A helical surface that places greasy side chains beside acidic ones poses a double problem: a binder must cover the first without burying the second unpaired. The target here is a carrier domain-containing protein from Psychrobacter, and the binder is a nanobody. Every structure and binding change below is computed, not measured.

Target: MTHEKIMKLVANTIEETFMVDATEVTRDTVAIDISGWDSLSHTILLSNIEDQLDQTLDLEELDFKNVGDLVDFIIKQVNSSL

Starting nanobody: QVQLVETGGGLVQAGGSLRLSCATSGFTVSTYITGWYRQAPGKERELVASITRRGRTGYADSVKGRFTISRDNAKNTISLEMNSLKPDDTAVYYCNIYPPSDKLPHNWGQGTQVTVSS

Predicted complex (target, then binder):
């Protein structure tokens, strides 16, 4: 899947999870910019992304600075599962 | 018709344990994100534990390490094991899907009261 497709998927999932406008989500967006993004809802967000991908992600070392890092992590995992 | 019935609450001393159970009917529990919420007097209902379709569990920081959510797909039930209980855990506890959406029309259950005395 392309970077553009994964970025859209992640942004839409953030919109559904936190009730924000997906068009305002960028690679530079950080968790503290989004109301309701905490350790519990972070787990929910990642699970919602897994459901949209229909693929389990390796989430045990998930330490992201921003949405862009998350997107890059997903791209690596999706592409390496071929 | 969807129903959610919470049981297992009670009065317990601080440091004690309780196990809550959520009997569900009218839907398949493993096809939704589900969780336990609690509402203390004068506060908003808050999600404290969740279990996802793929079985991943999540916890609010205030309960992490003390509470354990589990799901029995064959019995269509969700459980919350609560250990090292504190007076601040006193609340009515509810189970529901996450988010509580119109995708599955239903009302909250009656909840089960947990009271932790010092």
């Amino acid at each position: 899947m392309t970077h553009e497709k994964i970025m859209k998927l992640v942004a839409n999932t953030i919109e559904e999870t936190f009730m924000v406008d997906a068009t305002e989500v960028t690679r530079d967006t950080v968790a503290i910019d989004i109301s309701g993004w905490d350790s519990l809802s972070h787990t929910i967000l990642l699970s919602n992304i897994e459901d949209q991908l229909d693929q389990t992600l390796d989430l045990e070392e998930l330490d992201f600075k921003n949405v862009g890092d998350l997107v890059d992590f997903i791209i690596k995992q999706v592409n390496s599962s071929l | 018709q969807v129903q959610l019935v919470e049981t297992g609450g009670g009065l317990v001393q601080a440091g004690g344990s309780l196990r809550l159970s959520c009997a569900t009917s009218g839907f398949t529990v493993s096809t939704y994100i589900t969780g336990w919420y609690r509402q203390a007097p004068g506060k908003e209902r808050e999600l404290v534990a969740s279990i996802t379709r793929r079985g991943r569990t999540g916890y609010a920081d205030s309960v992490k390490g003390r509470f354990t959510i589990s799901r029995d797909n064959a019995k269509n039930t969700i459980s919350l094991e609560m250990n090292s209980l504190k007076p601040d855990d006193t609340a009515v506890y509810y189970c529901n899907i996450y988010p509580p959406s119109d995708k599955l029309p239903h009302n909250w259950g009656q909840g089960t009261q947990v009271t932790v005395s010092s």

Numbering runs sequentially along each chain, not by an antibody scheme. Residues are the binder's unless assigned to the target, and each design is made from and compared with the running best, initially the starting nanobody.

Problem: What is R53Y+R54N+R56M likely to do to binding?

Solution: Likely diminish it. These CDR2 arginines form salt bridges: R53 with target D51, R54 with target D51 and D54, and R56 with target E50. The variant has no reliable pose, plausibly because neutral side chains cannot balance those acids.

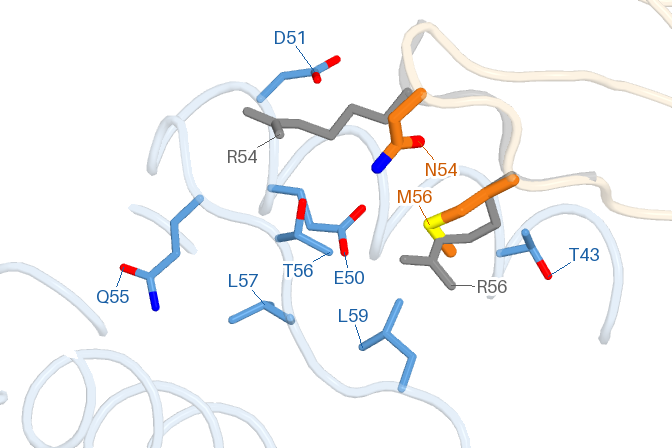
R56M and R54N overlaid on the earlier pose near target E50 and D51, with old side chains gray, new ones orange and target residues blue. Throughout, dashed lines are the polar contacts of just the one model drawn; the text goes by what most predictions agree on, which may be fewer bonds.

Problem: Does the T52S+R56S+Y98F variant gain or lose predicted affinity?

Solution: It loses predicted affinity, and its placement is uncertain. In the running best, T52 rests against target S47, and Y98 in CDR3 against target I44. Removing a methyl, a hydroxyl and R56's charge together leaves the cause unresolved.

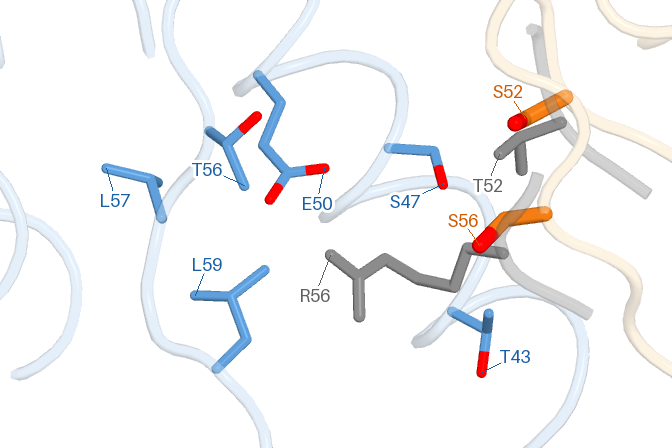
R56S and T52S near target T43, S47 and E50.

Problem: For modelled binding, is V29I+T31K+D102G an upgrade or a downgrade?

Solution: Neither; a sideways move. These CDR1 and CDR3 positions make no lasting target contact before or after, which may explain the indifference. The starting nanobody remains the running best.

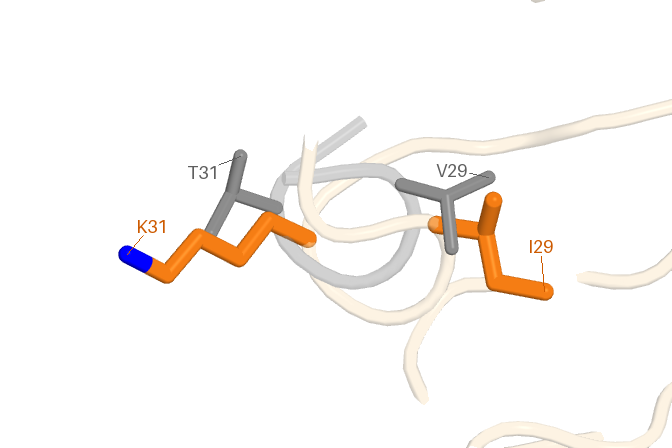
V29I and T31K, with no target residue close enough to draw.

Problem: Does predicted binding get worse or better with T52Y+R56H+T57E?

Solution: Worse, most likely, with no dependable pose. Tyrosine may crowd target S47, while mostly neutral histidine is a poor partner for target E50. Glutamate also brings negative charge toward an acidic surface, where T57 only grazes target T43.

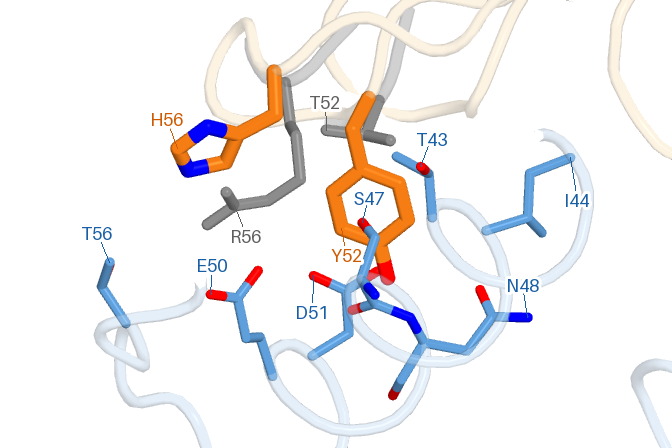
T52Y and R56H overlaid on the earlier pose near target S47, E50 and D51.

Problem: Which direction does computed binding move with S50D+R54S+Y98M?

Solution: Downward, and the complex is not convincingly modelled. Serine gives up R54's salt bridges and its hydrogen bond to target T56. Aspartate may also be unwelcome beside hydrophobic target L40 and I44, and methionine removes the ring lying against that isoleucine.

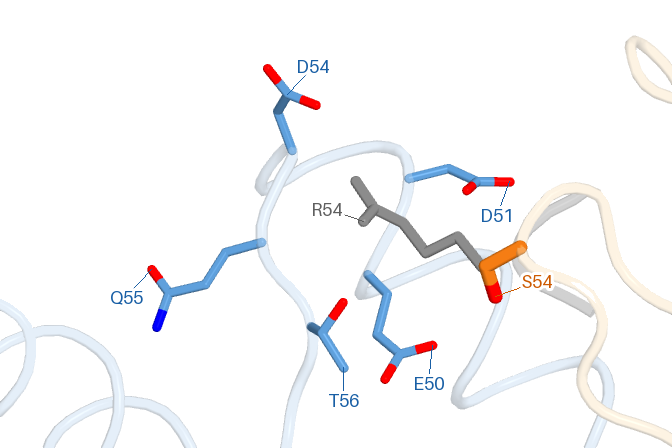
R54S overlaid on the earlier pose near target E50, D51, D54 and T56.

Problem: Is T57I+Y98W+S101G expected to make the nanobody bind better?

Solution: Yes, predicted binding goes up, and this becomes the running best. W98 keeps the contact with target I44 and also reaches target T17, while R56 gains packing against target E50. The larger ring is a plausible contributor, though not isolated: I57 still only brushes target T43, and position 101 stays out of steady contact.

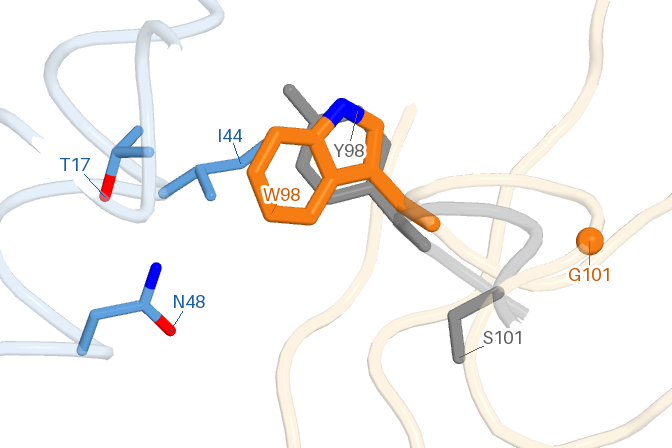
Y98W and S101G near target T17, I44 and N48.

Problem: What is G58A+Y59Q+K103R likely to do to binding?

Solution: Likely diminish it. In CDR2, A58 packs against target L40 and T43, which glycine only skims, while Q59 loses tyrosine's faint contact with target S39. Position 103 in CDR3 has no steady partner either way. These contacts do not explain the decline.

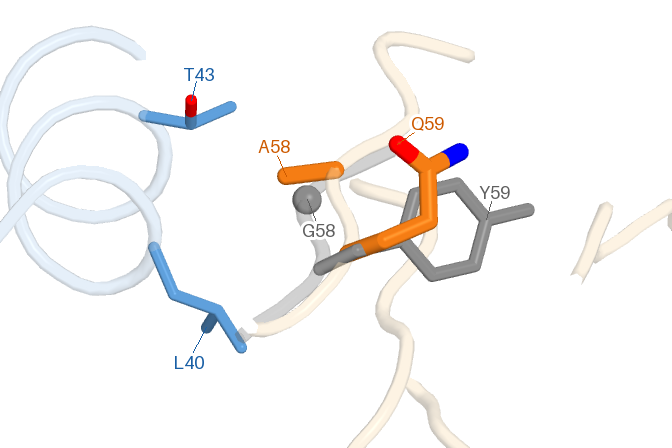
G58A and Y59Q near target L40 and T43.

Problem: Does the Y32N+I57T+W98Y variant gain or lose predicted affinity?

Solution: It loses predicted affinity. Tyrosine at 98 retains target I44 but no longer reaches target T17, while contacts at 32 and 57 are unchanged. This supports a role for tryptophan's broader surface without proving it.

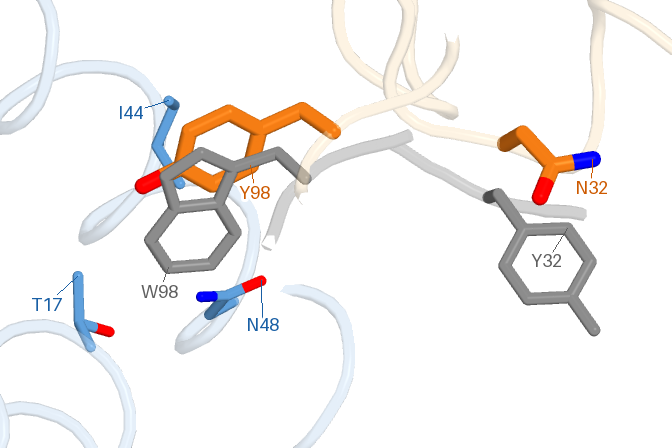
W98Y and Y32N, with target T17, I44 and N48.

Problem: For modelled binding, is Y59Q+P99S+K103R an upgrade or a downgrade?

Solution: A large upgrade, and the new running best. Q59 merely grazes target S39 and L40, and neither CDR3 substitution makes steady contact. Elsewhere, P100 now packs against target M19, and R54 gains packing on target D51 while losing its salt bridge to target D54. Y59Q and K103R accompanied a decline when combined with G58A, so removing proline 99 may be what lets CDR3 settle differently.

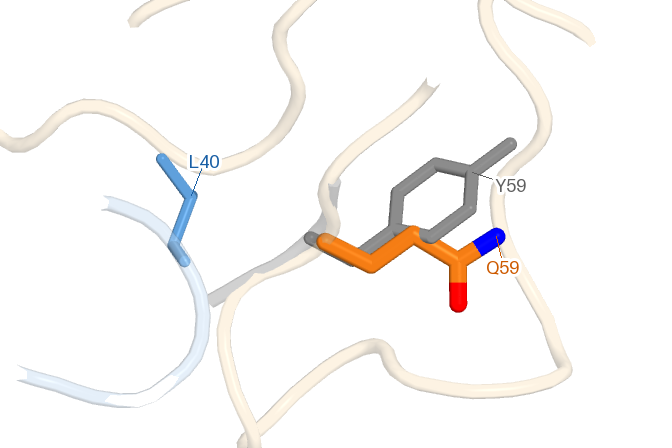
Y59Q beside target L40.

Problem: Does predicted binding get worse or better with Y32N+G58A+D102G?

Solution: Much worse, most likely, and no trustworthy pose emerges. Y32 and D102 have no steady partners in the running best, and G58 only skims target L40 and T43, so the contacts offer little explanation.

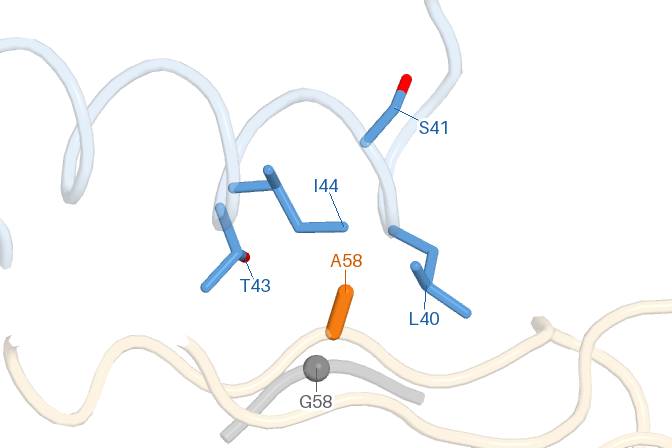
G58A overlaid on the earlier pose near target L40, T43 and I44.

Problem: Which direction does computed binding move with I33V+S50T+T52N?

Solution: Sharply downward, leaving the pose uncertain. In the running best, I33 of CDR1 joins S50 and T52 around target I44, and T52 hydrogen-bonds to target S47. Even modest changes in shape may spoil so close a fit.

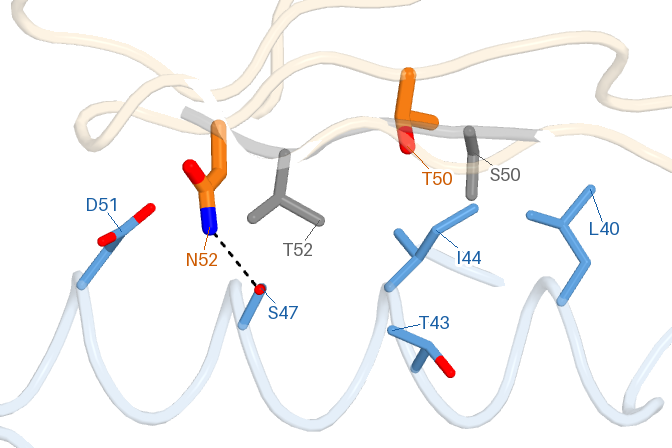
T52N and S50T near target I44 and S47.

Problem: Is R56T+Q59R+D102N expected to make the nanobody bind better?

Solution: No, it is predicted to bind far worse, with no reliable pose. R56 pairs with target E50, lies against target L59 and hydrogen-bonds to the backbone of target L57. Threonine lacks that reach and charge, and an arginine at peripheral position 59 apparently cannot compensate.

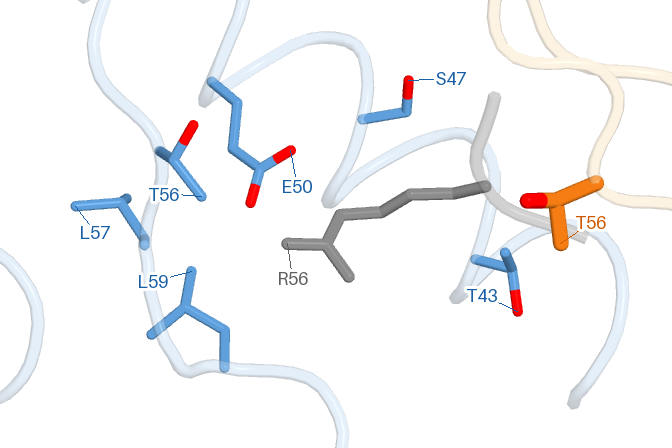
R56T near target E50, L57 and L59.

Problem: What is R53N+I57V+G58L likely to do to binding?

Solution: Likely diminish it greatly; the docking becomes uncertain. Asparagine cannot preserve R53's salt bridge with target D51, and leucine may be too bulky for the space beside target L40 and T43. Valine trims a side chain with only marginal contact.

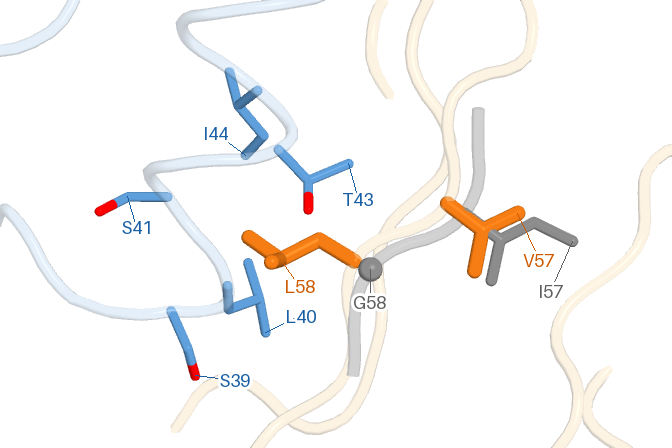
G58L and I57V overlaid on the earlier pose near target L40 and T43.

Problem: Does the Y32N+T34M+G58A variant gain or lose predicted affinity?

Solution: It gains predicted affinity and becomes the running best. A58's methyl packs against target L40 and T43, while N32 and M34 in CDR1 make no steady target contact. Yet Y32N+G58A fares far worse alongside D102G, so packing is not the whole story. M34 may help indirectly, or D102 may matter more in this background than in the starting one.

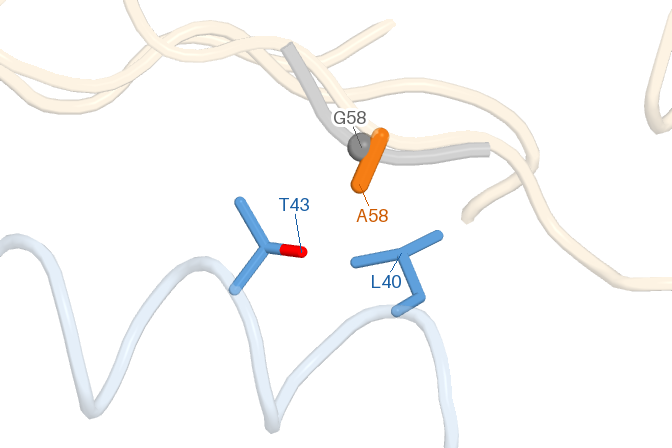
G58A beside target L40 and T43.

Problem: For modelled binding, is S50I+T52S+R56M an upgrade or a downgrade?

Solution: A large downgrade. I50 adds contact with target L40, but I33 and position 52 both lose target I44, although S52 keeps the hydrogen bond to target S47. M56 lies against target T43, L46, S47 and L59 without arginine's salt bridge or backbone hydrogen bond. The new hydrophobic contact seems a poor exchange.

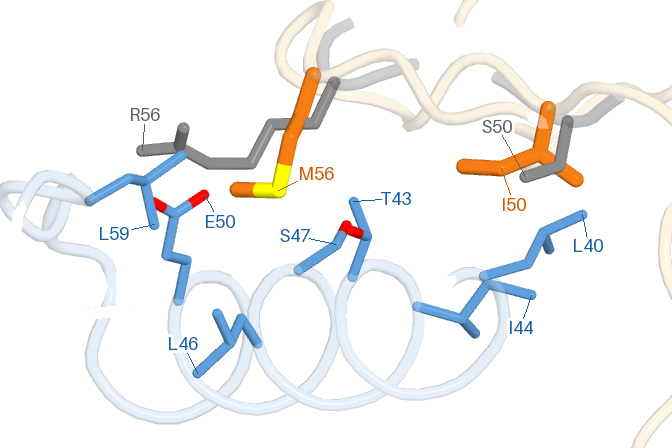
R56M and S50I near target L40, I44, E50 and L59.

Problem: Does predicted binding get worse or better with S50F+R56Y+R103K?

Solution: Much worse, most likely. F50 contacts target L40, T43 and I44 but appears to displace its neighbors: I33 and T52 lose target I44, and A58 loses target L40. Y56 offers target E50 a hydrogen bond in place of a salt bridge. K103 only brushes target M19, which R103 packs against in the running best.

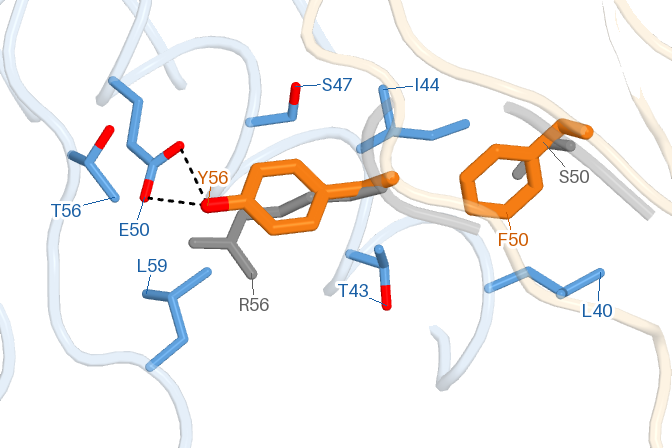
R56Y and S50F near target L40, T43, I44 and E50.

Problem: Which direction does computed binding move with I33F+G101K+D102Y?

Solution: Steeply downward, with no credible pose. Phenylalanine may overfill I33's place against target I44. In the running best, G101 forms a backbone-to-backbone hydrogen bond with target T17, and D102 lightly touches target S35 and G36. Larger side chains could distort that stretch of CDR3.

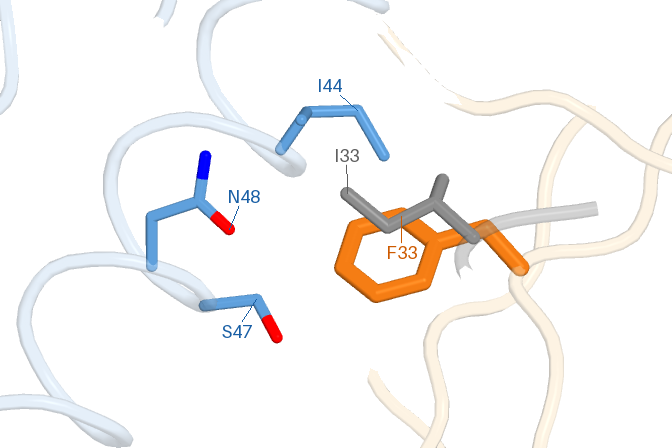
I33F near target I44, S47 and N48.

The best design overall carries Y32N+T34M+T57I+G58A+Y59Q+Y98W+P99S+S101G+K103R. Its interface is confidently modelled, and it is predicted to bind far better than the start.

Final nanobody: QVQLVETGGGLVQAGGSLRLSCATSGFTVSTNIMGWYRQAPGKERELVASITRRGRIAQADSVKGRFTISRDNAKNTISLEMNSLKPDDTAVYYCNIWSPGDRLPHNWGQGTQVTVSS

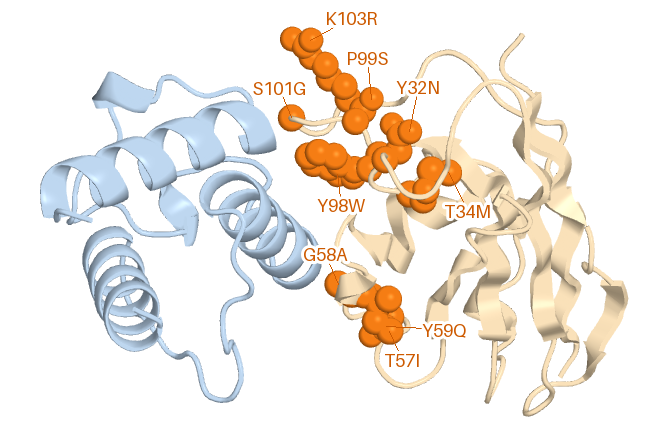
The final complex, with the target pale blue, the binder pale orange and the substituted side chains as orange spheres.

The predictions favor arginines at binder positions 53, 54 and 56, facing target E50 and D51. Around target I44, they favor a close fit of I33, small S50, T52 and broad W98, with T52 also hydrogen-bonding to target S47 and W98 reaching target T17. Target L40 is covered by framework L47 and, in the right background, a small alanine at 58, while framework D61 hydrogen-bonds to target S39. In CDR3, the favored loop has serine at 99, G101 against the backbone of target T17, and P100 and R103 against target M19.

The predictions argue against neutralizing the CDR2 arginines, enlarging position 50, reshaping 33 or 52, or putting bulk at 58 or 101. Because every design combines substitutions, these preferences are inferences, and a substitution that accompanies a predicted loss in one combination can accompany a gain in another.